# Varying a minibinder against Ypar14

The surface that this binder covers on Ypar14, a super integron cassette protein from Pseudomonadota, runs from a short helix near the N-terminus into the loop that follows. It mixes threonines and hydrophobic side chains with acidic and basic ones, some supplied by neighboring strands.

Target sequence: MLVWDETDVLTVLEVIPKTERDGIWHLYEVEKDGIKLVIHIYQYDGDVRFELINTINNATIFSMSILDCDGVLRKKDTTGEYLQFAPAKCFSHRYDGETTIPYGVRVMVNPSISIELYR

The 73-residue minibinder meets this surface with several strands and a helix.

Starting sequence: RRVAEMNEENKTVRFDIDDDEITVTIRRKGRPDIEWVLDKNDEENEPSIKVLKRAYYSARDSGKYVEGDDDDQ

Folding the sequences together gives this model.
């Protein structure tokens, strides 16, 4: 089960989520500068899905998933305010067949949308 | 009416819950306010209202937010 604070995620992303009634998934959609960031949080499984979409043609530019994520934290420092998803197994939307690399993910939306792997 | 508000140097997040509506306001320094108003009587809002009520209680209990009541003078 993912450890997180729904208020912290809302605060960083600056959007309220759409959610399944039993809390199985939370969906955050942030649209900025021609890019749409989509985050699905499946809190009971610890799965988190990320997509970046071109808003003109609705094409997926980038996608990835974290499996067995232990949690997400709100962080603020001199570089900005962001979400930090715990280091976990990460792979692209398309399964590559390679060894899973344990990386965390940082997401910010100010000043612009960005996704960054960290370890 | 129940209110919880986090005030930081560059950002304010406020939850405002009354009988008919939930309002979430995000103020950022030097940028327009973001406001979400959800009508409790609209069935399409039911899942979001449930989440925002949990967020309100979590914010209230975290110690990061200051509680207020509009009835206080």
């Amino acid at each position: 089960m993912l450890v997180w604070d729904e208020t912290d995620v809302l605060t960083v992303l600056e959007v309220i989520p759409k959610t399944e009634r039993d809390g199985i998934w939370h969906l955050y959609e942030v649209e900025k500068d021609g890019i749409k960031l989509v985050i699905h949080i499946y809190q009971y499984d610890g799965d988190v899905r990320f997509e970046l979409i071109n808003t003109i043609n609705n094409a997926t530019i980038f996608s990835m998933s974290i499996l067995d994520c232990d949690g997400v934290l709100r962080k603020k420092d001199t570089t900005g305010e962001y979400l930090q998803f715990a280091p976990a197994k990460c792979f692209s939307h398309r399964y590559d067949g390679e060894t899973t690399i344990p990386y965390g993910v940082r997401v910010m939306v100010n000043p612009s949308i960005s996704i960054e792997l960290y370890r | 009416r129940r209110v919880a508000e986090m005030n930081e140097e560059n950002k304010t997040v406020r939850f405002d819950i009354d009988d008919d509506e939930i309002t979430v306001t995000i103020r950022r320094k030097g940028r327009p306010d973001i406001e979400w108003v959800l009508d409790k009587n609209d069935e399409e809002n039911e899942p979001s209202i449930k989440v925002l009520k949990r967020a309100y209680y979590s914010a209230r209990d975290s110690g990061k937010y200051v509680e207020g009541d509009d009835d206080d003078q």

None of these binders has been made or tested, so every structure and outcome here is a prediction. Each trial mutates the parent sequence, meaning the best binder so far, and is compared with it.

1. What does E to K at position 8 do? Binder E8, on the first strand, forms salt bridges with target R74 and K76 and lies near the like-charged E81. Result: by the model, binding is about as likely as before, and the parent sequence stays. The lysine pairs with target D8, rests on T11 and makes a backbone hydrogen bond to R74, which may offset the lost bridges.

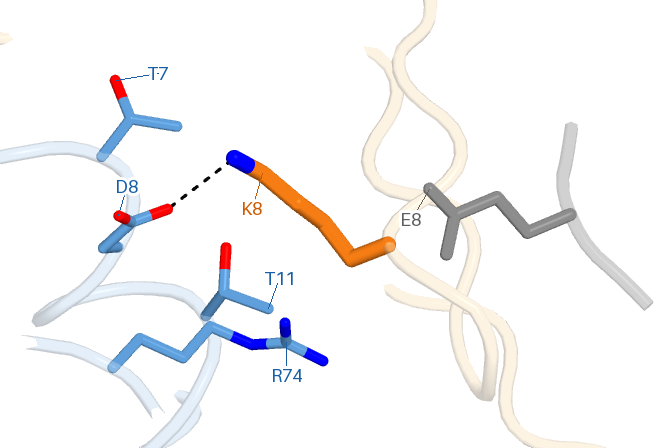
E to K at position 8, with the old side chain in gray overlaid on the new pose, the new one in orange, and target T7, D8, T11 and R74 in blue. In every panel, a dashed line is a polar contact in that particular model; the text counts only contacts that most of the models share.

2. How does R to H at position 31 fare? This loop arginine hydrogen-bonds to target N110, close to the positive K32. Result: the modelled chance of binding hardly moves, and R31 stays. Histidine makes no lasting contact, but binder R28 picks up the bond to target N110, perhaps compensating.

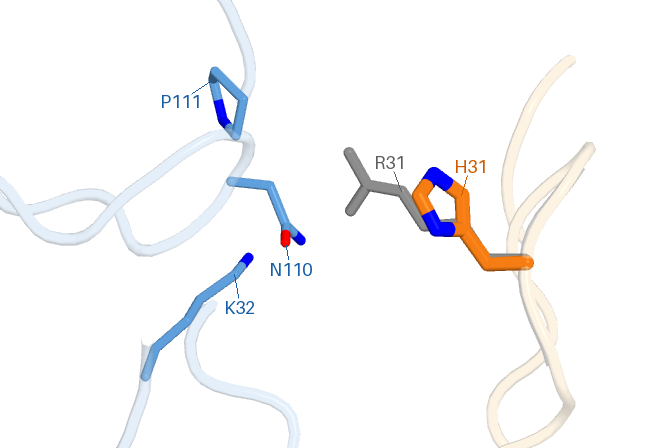
R to H at position 31, with target K32, N110 and P111.

3. What about E to Y at position 8 with W to L at position 36? The glutamate bridges to target R74 and K76, while the fourth-strand tryptophan lies against target V15 and I16. Result: this variant is less likely to bind, by the model, and is dropped. It cannot be placed reliably on the target. Lost charge pairing or reduced hydrophobic cover could be responsible.

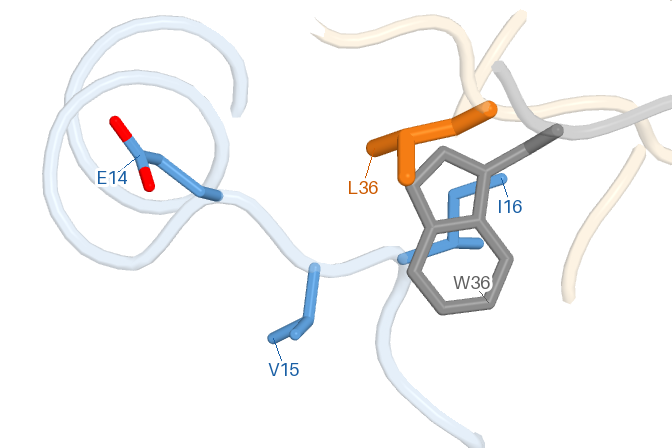
W to L at position 36, with target E14, V15 and I16.

4. What follows from V to Q at position 13? This second-strand valine sits against target T11. Result: the model rates binding less likely, so valine stays. No dependable bound arrangement emerges. A longer, polar side chain plausibly fits poorly against the threonine's methyl group.

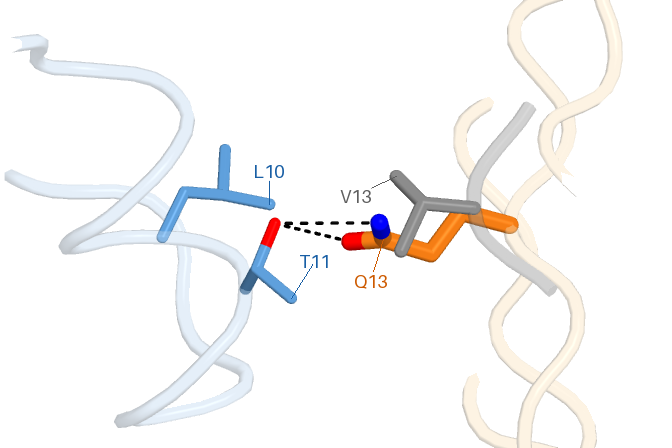
V to Q at position 13, with target L10 and T11.

5. How do L to F at position 38 and S to T at position 48 fare together? The fourth-strand leucine contacts target I16, and the helix serine only grazes target P17 and T19. Result: the pair is more likely to bind, by the model, and becomes the parent sequence. Phenylalanine still meets target I16, while threonine brushes I16, P17 and T19. Either larger side chain might fill the space better.

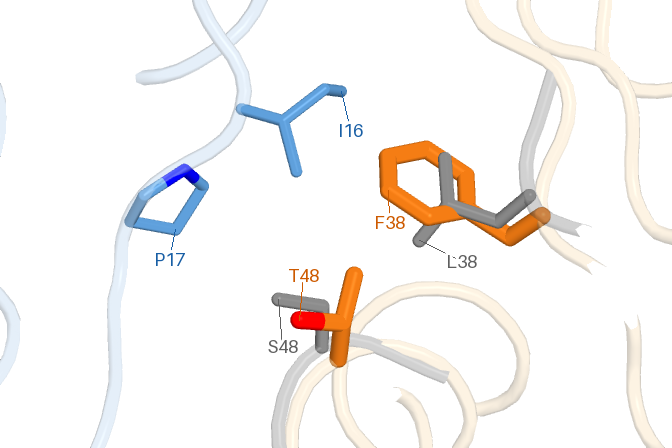
L to F at position 38 and S to T at position 48, with target I16 and P17.

6. What happens with F to L at position 38? This reverses the mutation of the residue resting on target I16. Result: predicted binding is essentially unchanged, and F38 is retained. Leucine touches the same target residue, so the previous gain appears to come from binder T48.

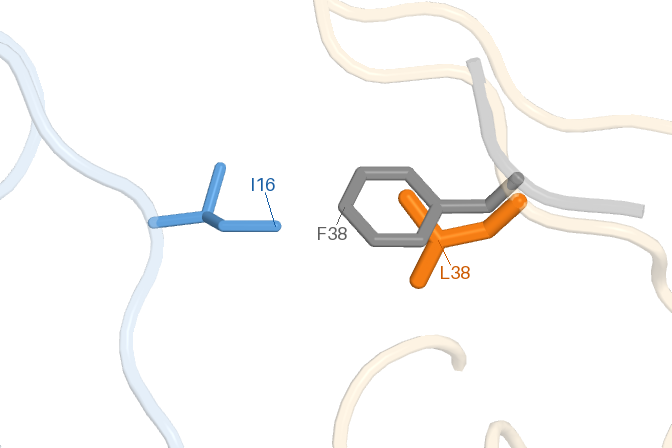
F to L at position 38, with target I16.

7. What does K to Y at position 11 do? This second-strand lysine hydrogen-bonds to the backbone of target T11, lies along E14 and forms salt bridges with E14 and E81. Result: binding becomes far less likely in the model, and the mutation is discarded. The binder's placement is uncertain. A bulky, neutral ring probably cannot replace a positive charge between two acids.

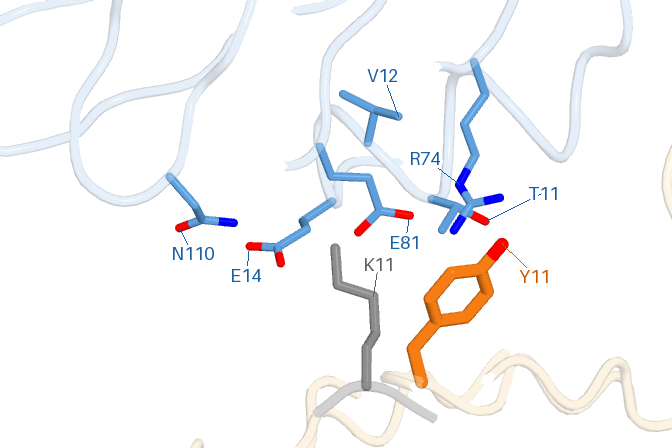
K to Y at position 11, with target T11, V12, E14, R74, E81 and N110.

8. And I to L at position 34? The isoleucine, on the fourth strand, makes only glancing contact with target E14. Result: the model finds this variant more likely to bind, and L34 joins the parent sequence. Leucine touches target E14 just as lightly, so the contacts do not explain the gain.

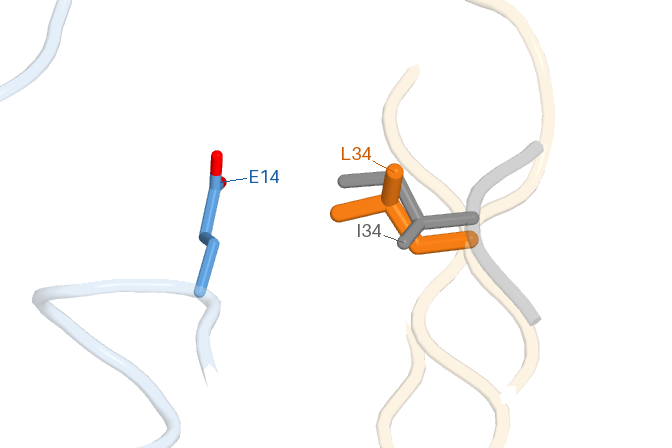
I to L at position 34, with target E14.

9. How does K to T at position 11 fare? The lysine links target E14, E81 and the T11 backbone. Result: the variant is less likely to bind, by the model, and lysine stays. The new threonine only skims target R74, K76 and E81. Binder R28 takes over the links to target E81 and the T11 backbone, which may partly cushion the loss.

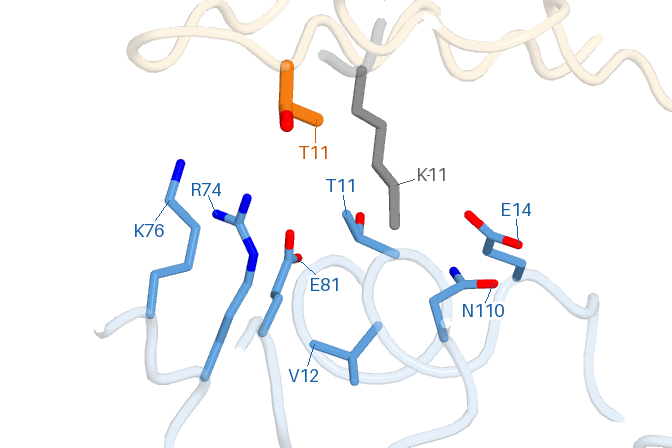
K to T at position 11, with target T11, V12, E14, R74, K76, E81 and N110.

10. What about K to R at position 11? Again the mutation replaces the lysine between target E14 and E81. Result: the model makes binding far less likely, leaving the parent sequence unchanged. Arginine keeps both salt bridges and the backbone hydrogen bond, but it approaches the positive target R74, and binder V13 loses contact with target T11. Repulsion and extra bulk may outweigh the preserved bonds.

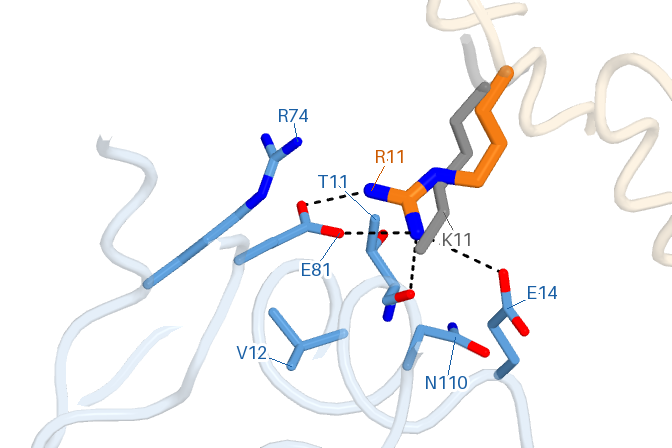
K to R at position 11, with target T11, V12, E14, R74, E81 and N110.

11. What comes of Y to E at position 65? This fifth-strand tyrosine leans on target T7. Result: binding is predicted to be less likely, so tyrosine stays. Glutamate finds no stable partner, and binder F15 parts from target L10. An added negative charge may be unwelcome near the target's acidic helix.

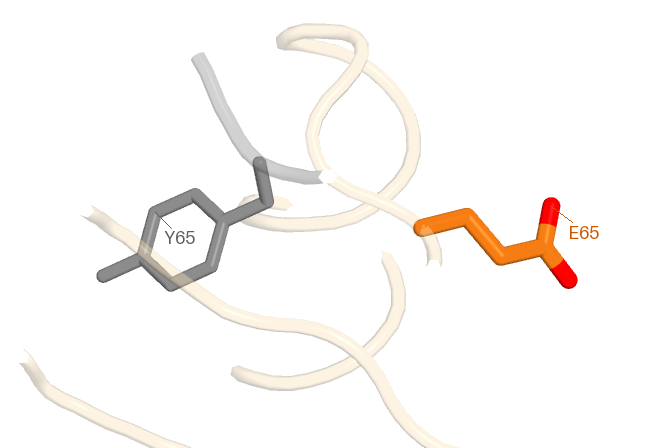
Y to E at position 65, with the old binder overlaid on the new pose and no target residue near enough to draw.

12. How do K to Q at position 11 and V to H at position 51 combine? The lysine pairs with target E14 and E81, and the helix valine touches target T19. Result: by the model, the pair is far less likely to bind, and neither is kept. Glutamine hydrogen-bonds to target R74, while histidine contacts target P17 and T19 and hydrogen-bonds to E6 and H26. Losing the lysine is a plausible cause, though the histidine's effect is not isolated.

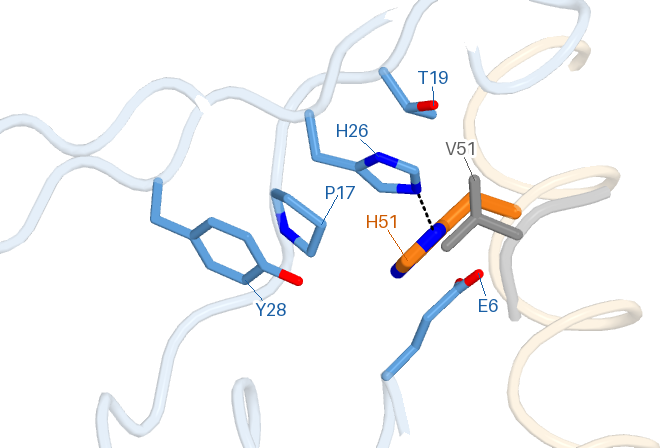
V to H at position 51, with target E6, P17, T19, H26 and Y28.

13. What does A to V at position 59 do? This helix alanine just reaches target T7. Result: the modelled likelihood of binding rises, and V59 enters the parent sequence. Valine also only brushes target T7. Elsewhere, binder V51 gains contact with target E6 and binder Y65 leaves target T7, so the contacts offer no clear explanation.

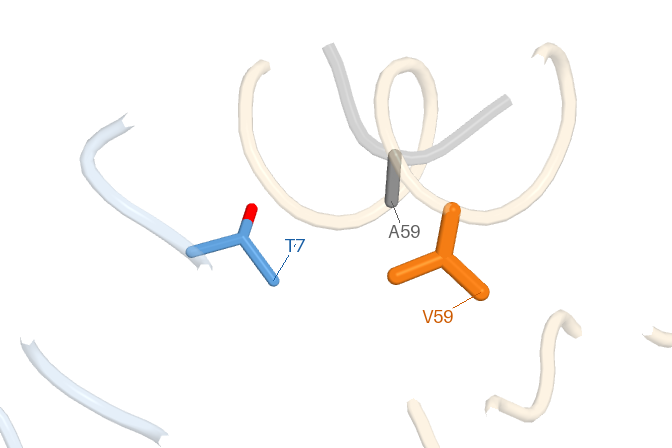
A to V at position 59, with target T7.

14. And E to D at position 8? The glutamate pairs with target R74 and K76, near E81. Result: the shorter acid leaves the design less likely to bind, by the model, and is not adopted. Both bridges persist, although binder F15 loses target L10. Shorter reach might shift the binder, but with lysine tolerated here the cause remains unclear.

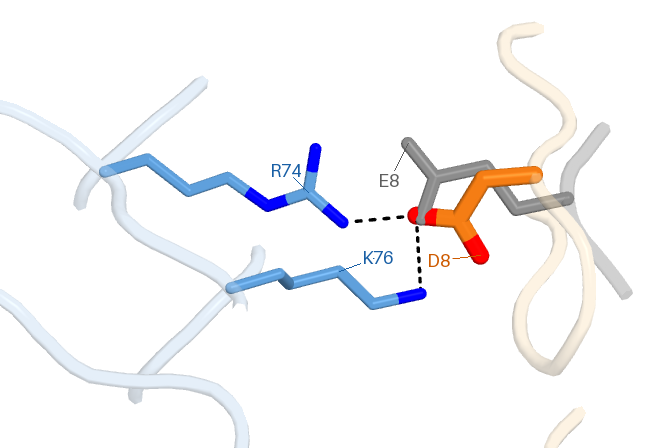
E to D at position 8, with target R74 and K76.

15. What happens with T to I at position 48 and K to G at position 64? The threonine lightly touches target I16, P17 and T19, while the loop lysine has no regular partner. Result: the model judges binding more likely, and both mutations are carried forward. Isoleucine settles against all three target residues, although binder L52 loses target I16, and glycine makes no steady contact. Better hydrophobic filling is a likely reason, but neither mutation is tried alone.

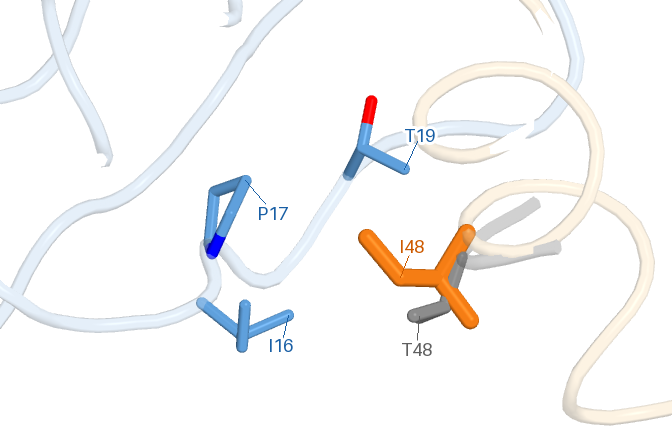
T to I at position 48, with target I16, P17 and T19.

16. What about E to R at position 8 with I to A at position 26? The glutamate bridges to target R74 and K76, and the third-strand isoleucine lies against target E14. Result: this variant is far less likely to bind, by the model, and is set aside. Arginine pairs with target D8 but sits against the like-charged R74, while alanine falls out of contact. Repulsion, lost packing or both could be to blame.

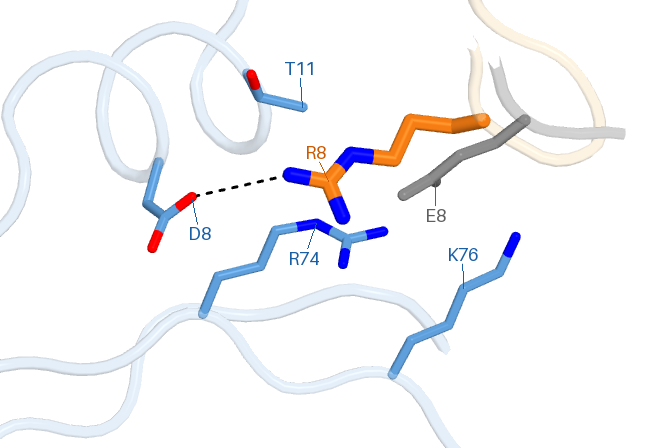
E to R at position 8, with target D8, T11, R74 and K76.

17. How does F to L at position 15 fare? This second-strand ring rests on target T7 and L10. Result: the model sees binding as about equally likely, and F15 stays. Leucine holds no persistent contact, suggesting that the ring's contacts are dispensable here.

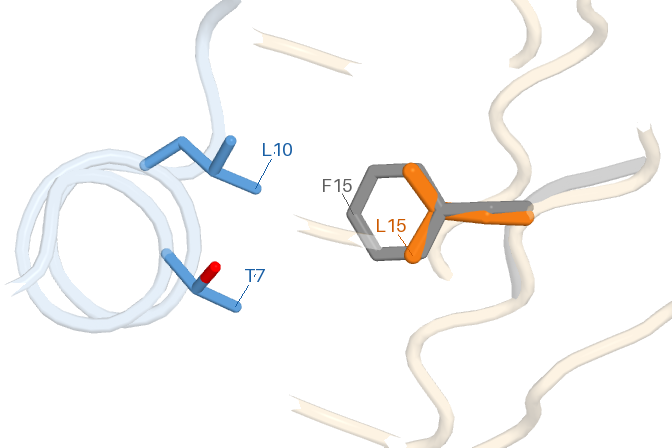
F to L at position 15, with target T7 and L10.

The best design overall carries I to L at position 34, L to F at 38, S to I at 48, A to V at 59 and K to G at 64. By the model, it is far more likely to bind than the start, and its interface is predicted with confidence.

Final sequence: RRVAEMNEENKTVRFDIDDDEITVTIRRKGRPDLEWVFDKNDEENEPIIKVLKRAYYSVRDSGGYVEGDDDDQ

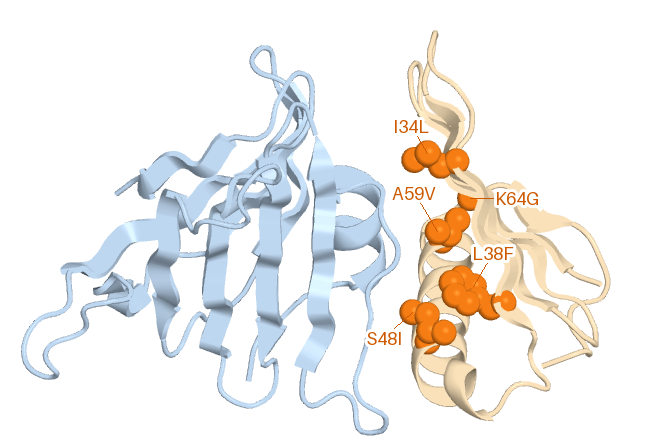
The final complex, with the target in pale blue, the binder in pale orange and side chains that differ from the start as orange spheres.

What does Ypar14 want from a binder? The predictions most clearly favor lysine at binder position 11, joining target E14, E81 and the T11 backbone. They also favor valine at 13 against target T11, and hydrophobic cover for the target loop from V15 to T19: tryptophan at 36, leucine or phenylalanine at 38 and isoleucine at 48, though the evidence for that tryptophan and isoleucine comes from paired mutations. Leucine at 34 and valine at 59 are preferred despite scant contact, and position 8 accepts glutamate or lysine.

The predictions argue against replacing binder K11, even with arginine, and against aspartate at 8, glutamine at 13, glutamate at 65, or arginine at 8 combined with alanine at 26. On this surface, a side chain's length and shape appear to matter alongside its charge.